Scientist: The binder covers an acidic helix, the loop after it and a neighbouring helix with basic side chains, all on an archaeal transcription regulator containing an AsnC/Lrp ligand binding domain.

The target is: MPAAIVLVSCDVGKEDSVADELCSMQGVENVAIVYGAYDLVVKLSAETLEGLEGLIIRKLRMLPGIRTTVTLMVSRECPVR

The starting antibody Fv is: VH: QVQLQQPGAELVKPGTSMKLSCKASGYTFTYANMHWVKQRPGQGLEWIGMIYDGTGRTKYNENFKSKATLTVDKSSSTAYMQFSSLTSEDSAVYYCVRMEKSEENPFYFVWYWGQGTTLTVSS VL: DIVLTQSPASLAVSLGQRATISCRASESLSSGGDDDLHWYQQKPGQPPKLLIFRGDELESGIPVRFSGSGSRTDFTLTINPVEADDVATYYCHQNFLTPETFGSGTKLEIK

In silico complex, binder last:
Amino acid sequence: MPAAIVLVSCDVGKEDSVADELCSMQGVENVAIVYGAYDLVVKLSAETLEGLEGLIIRKLRMLPGIRTTVTLMVSRECPVR
Amino acid sequence: QVQLQQPGAELVKPGTSMKLSCKASGYTFTYANMHWVKQRPGQGLEWIGMIYDGTGRTKYNENFKSKATLTVDKSSSTAYMQFSSLTSEDSAVYYCVRMEKSEENPFYFVWYWGQGTTLTVSS
Amino acid sequence: DIVLTQSPASLAVSLGQRATISCRASESLSSGGDDDLHWYQQKPGQPPKLLIFRGDELESGIPVRFSGSGSRTDFTLTINPVEADDVATYYCHQNFLTPETFGSGTKLEIK
Repeated sequence: MPAAIVLVSCDVGKEDSVADELCSMQGVENVAIVYGAYDLVVKLSAETLEGLEGLIIRKLRMLPGIRTTVTLMVSRECPVR
Repeated sequence: QVQLQQPGAELVKPGTSMKLSCKASGYTFTYANMHWVKQRPGQGLEWIGMIYDGTGRTKYNENFKSKATLTVDKSSSTAYMQFSSLTSEDSAVYYCVRMEKSEENPFYFVWYWGQGTTLTVSS
Repeated sequence: DIVLTQSPASLAVSLGQRATISCRASESLSSGGDDDLHWYQQKPGQPPKLLIFRGDELESGIPVRFSGSGSRTDFTLTINPVEADDVATYYCHQNFLTPETFGSGTKLEIK
């Protein structure tokens, strides 16, 4: 399936509310709350590239409390055990 | 599997407050959310709102903001909906509905419905 | 709020024939490659039962004679062939935006 990794910076104090929305969003495989330059690392997937783009632009980026995002489209994955 | 236990029926007088319960079992309570749905006799379905199990944050249908308050008690695995002041218009069946990610495919959600509580508001 | 307009309000179909139920959304429900529209069956005294999710996905344990089609704003539930056990009210549901909303329902009867 097409996939992306999105790095998310939140407005101060909005990390939990953004995480709640992302954890309840269809197409979101994983949400990690992290320390560092970003607050959240999100893995998304969809059945098509058009669907993946729509999920990012129309759902993720529209969440209140997000300050900035960086989208990294997955080219291929190396399976691990 | 997730099971939701609701009281079958409640009879109350107008003007009172009341709290409906929804007890969940067979699950990980901290990774899901609980929704509440109203259905008047012979009528369709209305979404009341939802609560996130982990944070206790809520979202409400604007039509119910002044009527209902949603809470969770993690220690008893129970979600509650409290009414502020009951009228005959509140007589309905109230369902709790739990939404969780599928274990088989995290792209999908699974919805578990309670059996509903029939609330009758009568003098 | 997203309005779901269901038609018809009631439908009488002979056993073995095809039933079709329409749901139209006031705005697009496309999300993540599929549509955030779902179909439920409800019999008296029971909670709604999920039949079809995300527009066209058949729920586990639901007979293949139920199918969903359409996209974006226009959706159809098809029951083919109709059996006696299908007498119920059918609702469409969207969870694309809060508040979540339901169609007004379609009562299916056998004639």

Colleague: Every structure and outcome here is computed, not measured. Numbering runs sequentially along each chain, with H: for heavy, L: for light and no prefix for the target. Each design is built on, and compared with, the best so far, the incumbent.

Scientist: Is the variant with H:Y52R and L:N95L a stronger binder?

Colleague: No, it is predicted to be weaker. H:Y52, in CDR-H2, rests against D20 and hydrogen bonds to E21, while L:N95, in CDR-L3, only grazes K59. The mutant has no reliable placement, and I can't divide the blame between the mutations.

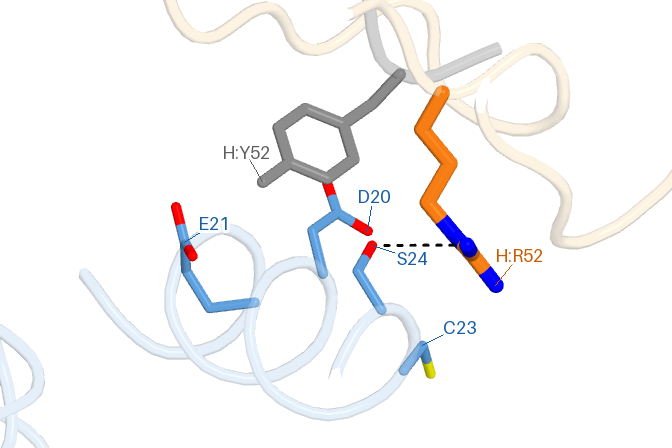
H:Y52R near target D20 and E21, with the old side chain gray, the new one orange and target residues blue. Throughout, dashed lines are the polar contacts of just the one model drawn; a bond that most other predictions lack is treated as absent in the text.

Scientist: Should I prioritize H:K101R?

Colleague: Yes, predicted binding rises, and it becomes the incumbent. This CDR-H3 lysine hydrogen bonds to the backbone of V28. Arginine keeps that bond and adds the backbone of C23, probably because its broad guanidinium group can bridge carbonyls where the helix ends. L:S31 also settles against K59.

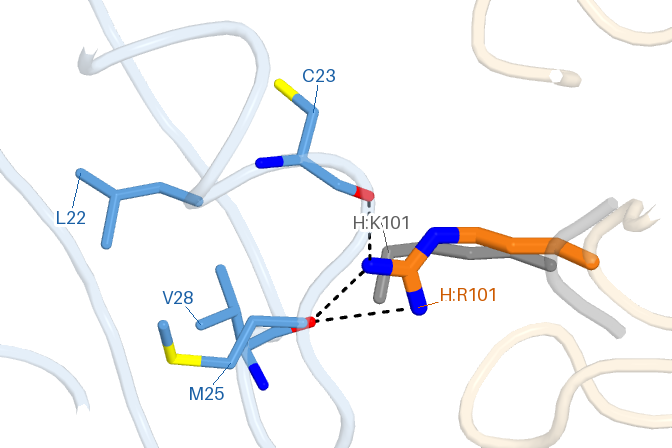
H:K101R with target C23 and V28.

Scientist: What is the impact of L:D36R on binding strength?

Colleague: Predicted strength drops sharply. L:D36, in CDR-L1, forms a salt bridge with K59, and with arginine the complex has no dependable arrangement. Reversing the charge presumably turns attraction into repulsion.

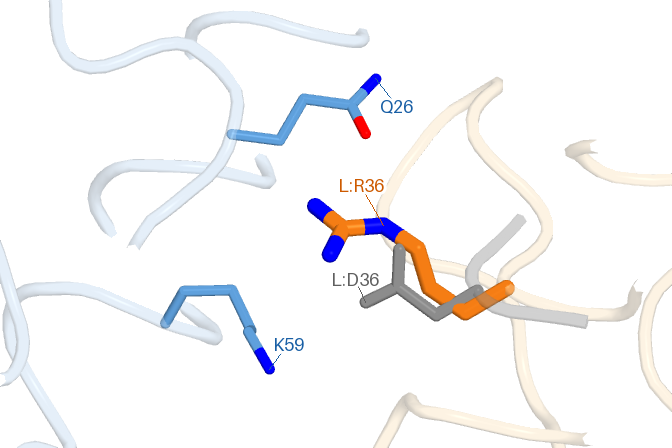
L:D36R with target Q26 and K59.

Scientist: What is the expected outcome of L:G32L?

Colleague: Probably much diminished binding. This CDR-L1 glycine skims A46, G51, G54 and L55, and the leucine version finds no convincing fit. The loop may lie too close to the helix for a bulky side chain, or need glycine's flexibility.

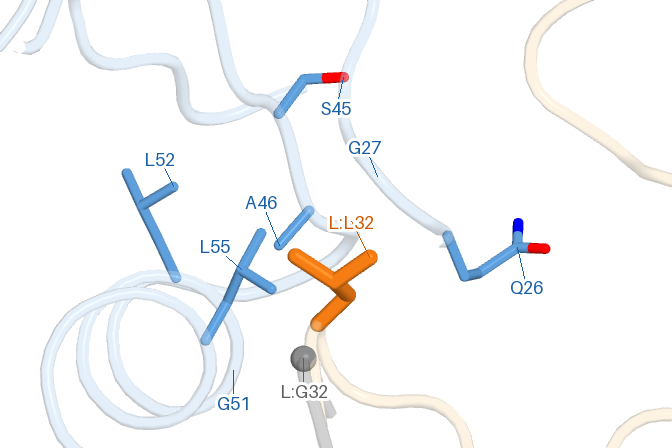
L:G32L with target A46, G51 and L55.

Scientist: Could you help me understand how H:T55R affects recognition?

Colleague: Recognition suffers badly in the prediction. H:T55, in CDR-H2, both hydrogen bonds to D20 and nestles against it. With arginine, the binder's position becomes uncertain. A compact, close fit seems to matter more here than an opposite charge.

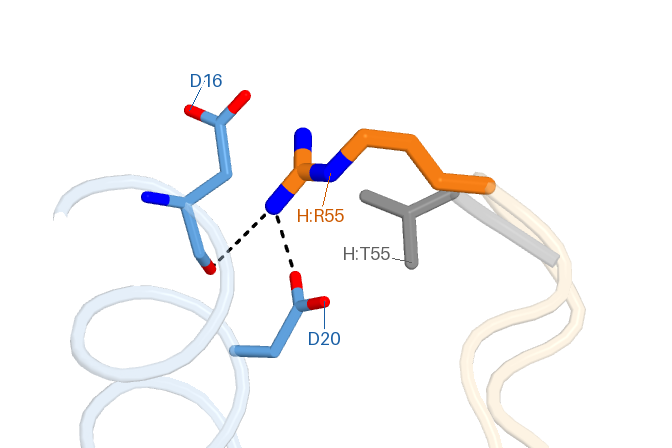
H:T55R with target D16 and D20.

Scientist: Does L:G33N make a stronger binder?

Colleague: No, it is predicted to bind about as well, so the incumbent stays. The CDR-L1 glycine just brushes G51. Asparagine lies against A46 and E47 and hydrogen bonds to the E47 backbone, while L:E57 no longer sits near the like charge of E47. That all looks helpful, so the contacts don't explain the flat result.

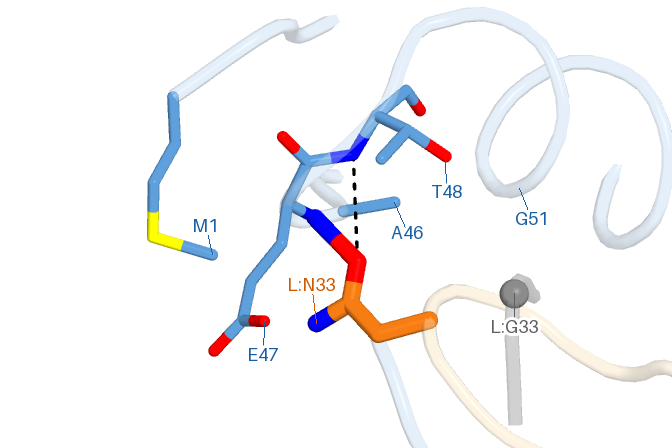
L:G33N with target A46, E47 and G51.

Scientist: Is H:R57K worth prioritizing?

Colleague: No, predicted binding falls. In the incumbent, this CDR-H2 arginine lies along D16 and S17 and forms a salt bridge with D20. The lysine design can't be placed with confidence. The charge is unchanged, so arginine's reach or flat head probably matters.

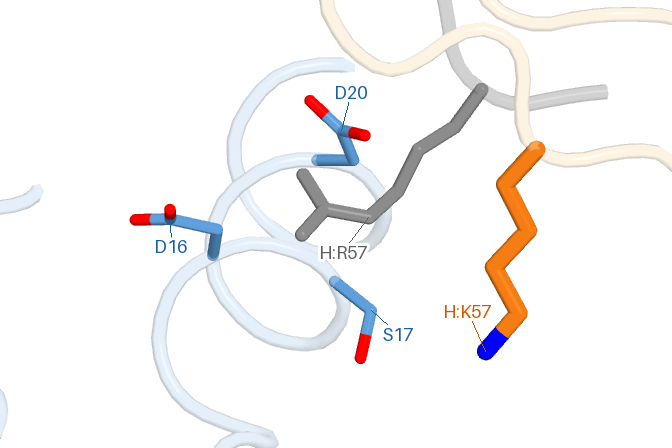
H:R57K with target D16, S17 and D20.

Scientist: What does H:G54R do to binding strength?

Colleague: Computed strength increases, making this the incumbent, with H:K101R retained. The CDR-H2 glycine has no lasting contact with the target. Arginine forms salt bridges with D16 and D20 and hydrogen bonds to the D16 backbone. It appears to exploit the acidic helix without displacing an existing contact.

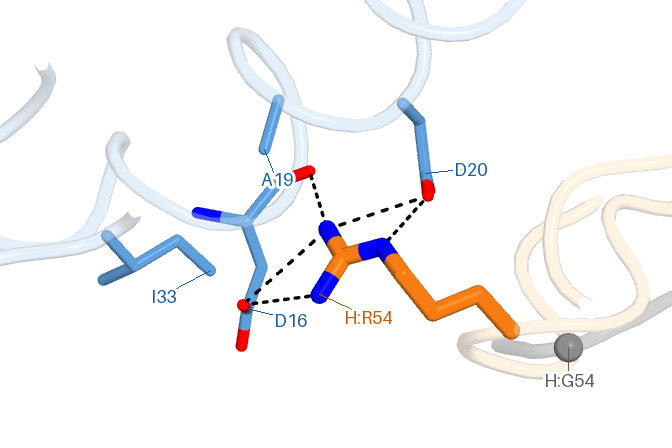
H:G54R with target D16 and D20.

Scientist: What should I expect from L:G32R?

Colleague: Probably diminished binding. Glycine lightly touches E50, G51, G54, L55 and R58. Arginine gains a salt bridge with E53, contact with G54 and a hydrogen bond between its backbone and that of G51. Those gains don't account for the loss, but together with leucine it suggests this loop prefers glycine's small size or flexibility.

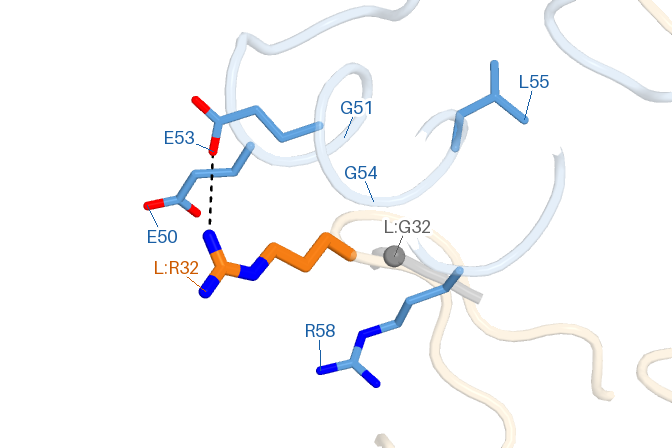
L:G32R with target G51, E53 and G54.

Scientist: How does H:Y52K affect recognition?

Colleague: Modelled recognition is far poorer. Tyrosine's contact with D20 and hydrogen bond to E21 give way to a complex with no trustworthy orientation. As in the earlier design with arginine here, a flexible positive chain seems a poor substitute for the ring, despite the nearby acids.

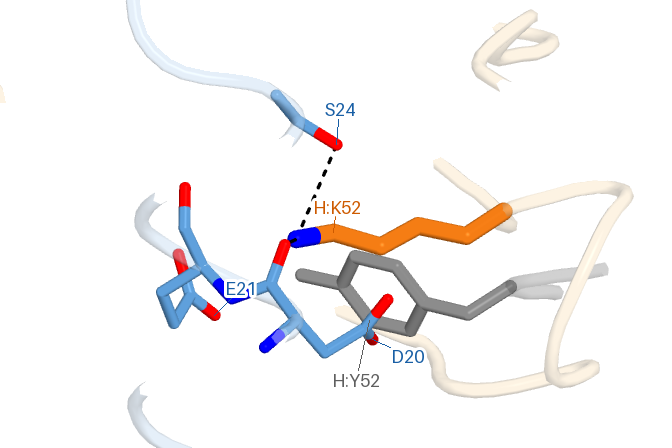
H:Y52K with target D20 and E21.

Scientist: Do H:Y52F and L:S31V together give a stronger binder?

Colleague: Yes, stronger by prediction, and both join H:K101R and H:G54R in the incumbent. Phenylalanine stays against D20 but gives up the hydrogen bond to E21. Valine in CDR-L1 touches K59 as serine does, perhaps suiting the lysine's hydrocarbon stem better. Elsewhere, H:K59 leans on E21, and L:F96 gains contact with R58 and a backbone hydrogen bond to target K59. Neither mutation can take sole credit, though the hydroxyl at H:52 looks dispensable.

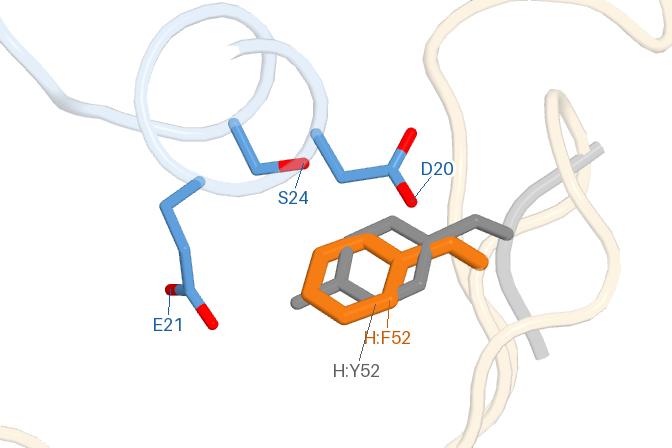
H:Y52F with target D20 and E21.

Scientist: Should I prioritize H:T55S with L:S30E?

Colleague: No, predicted binding goes down. Serine at H:55 keeps the hydrogen bond to D20 but loses the snug contact. Glutamate at L:30, in CDR-L1, preserves the backbone hydrogen bond to R58 without adding a salt bridge, and L:D34 ends up near the like-charged E47. Either mutation could be responsible.

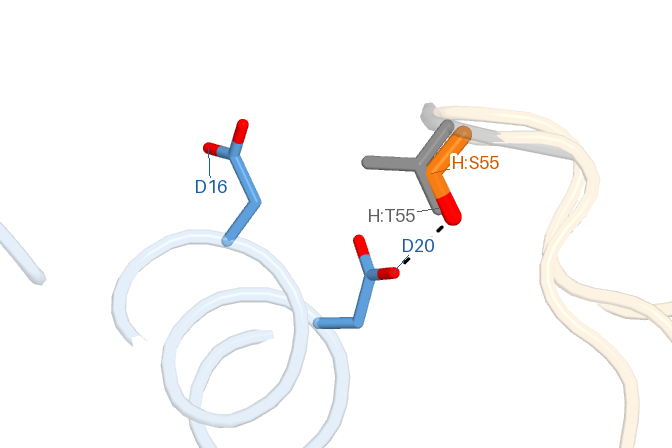
H:T55S with target D16 and D20.

Scientist: And the impact of H:T55S alone?

Colleague: Predicted strength decreases, so this mutation could account for the pair's loss. Again the hydrogen bond to D20 survives and the packing disappears, even though L:R54 gains a hydrogen bond to Q26. Threonine's methyl group likely completes a fit for which serine is too small and arginine too large.

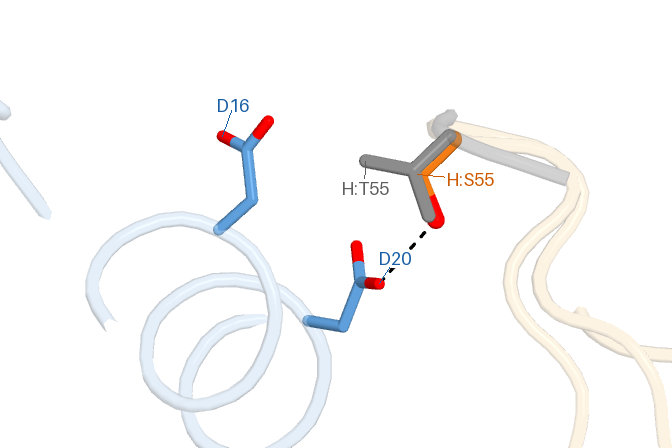
H:T55S on its own, with target D16 and D20.

Scientist: What is the expected outcome of H:Y108R with H:F109D?

Colleague: Probably far weaker binding. Both sit in CDR-H3. H:Y108 only brushes Q26 and E47, and arginine just grazes Q26. H:F109 covers S24, M25 and Q26, whereas aspartate hardly reaches S24 and Q26. There are gains, with hydrogen bonds from H:R101 to the M25 backbone and from L:R54 to Q26, and H:F107 meeting M1. I suspect the lost aromatic cover, but neither mutation is isolated.

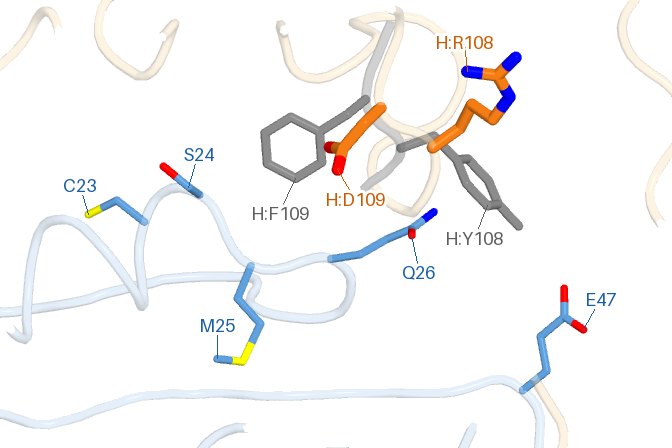
H:F109D and H:Y108R with target S24, M25, Q26 and E47.

Scientist: Help me understand the effect of H:R54Y on recognition.

Colleague: Predicted recognition falls steeply. The salt bridges with D16 and D20 and the hydrogen bond to the D16 backbone all vanish, leaving tyrosine in glancing contact with D20. That suggests arginine helps through charge and hydrogen bonding, which bulk alone can't replace.

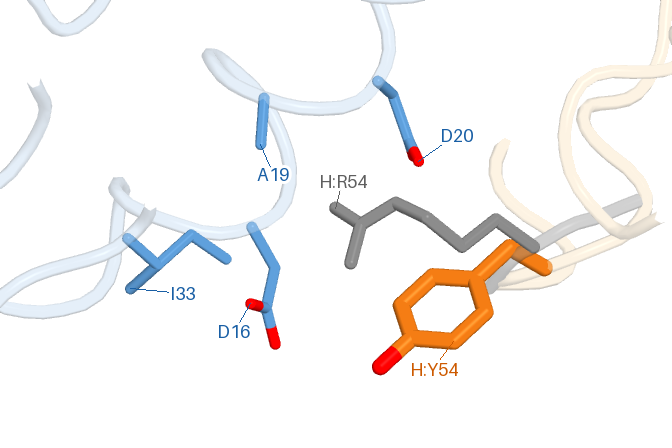
H:R54Y with target D16 and D20.

Scientist: Is the design with H:N33Y and L:S28M stronger?

Colleague: No, it is predicted to be much weaker. H:N33, in CDR-H1, hydrogen bonds to S24, and the backbone of L:S28, in CDR-L1, bonds to R58. With both enlarged, no credible binding mode emerges. Tyrosine might crowd S24, but methionine could also disturb its own loop.

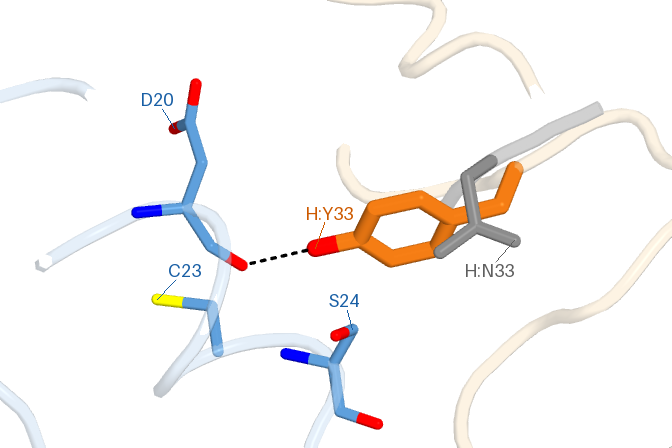
H:N33Y with target D20, C23 and S24.

Scientist: Which design comes out best overall?

Colleague: The one carrying H:Y52F, H:G54R, H:K101R and L:S31V. It is predicted to bind far better than the start, with moderate confidence in the modelled interface.

Its sequence is: VH: QVQLQQPGAELVKPGTSMKLSCKASGYTFTYANMHWVKQRPGQGLEWIGMIFDRTGRTKYNENFKSKATLTVDKSSSTAYMQFSSLTSEDSAVYYCVRMERSEENPFYFVWYWGQGTTLTVSS VL: DIVLTQSPASLAVSLGQRATISCRASESLSVGGDDDLHWYQQKPGQPPKLLIFRGDELESGIPVRFSGSGSRTDFTLTINPVEADDVATYYCHQNFLTPETFGSGTKLEIK

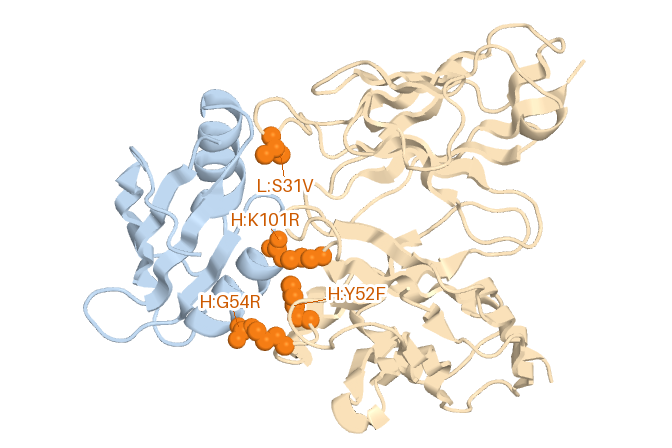
The whole final complex, with the target pale blue, the binder pale orange and side chains that differ from the start as orange spheres.

Scientist: So what does this target want from a binder?

Colleague: Along the acidic helix, the predictions favor arginine at H:54 for D16 and D20, an aromatic ring at H:52 and threonine at H:55 against D20, and arginine at H:57 beside S17, with H:K59 pairing with E21. Where that helix runs into the loop, they favor arginine at H:101 for the C23 and V28 backbone, and keeping H:N33 and H:F109 around S24. At the other helix, they favor aspartate at L:36 for target K59, with L:V31 and L:F96 alongside, and glycine at L:32.

They argue against bulk at L:32, reversing the charge at L:36, trimming H:T55 and putting positive chains at H:52 or H:55. Positive charge appears to pay on the acidic helix where it adds contacts without replacing a close fit.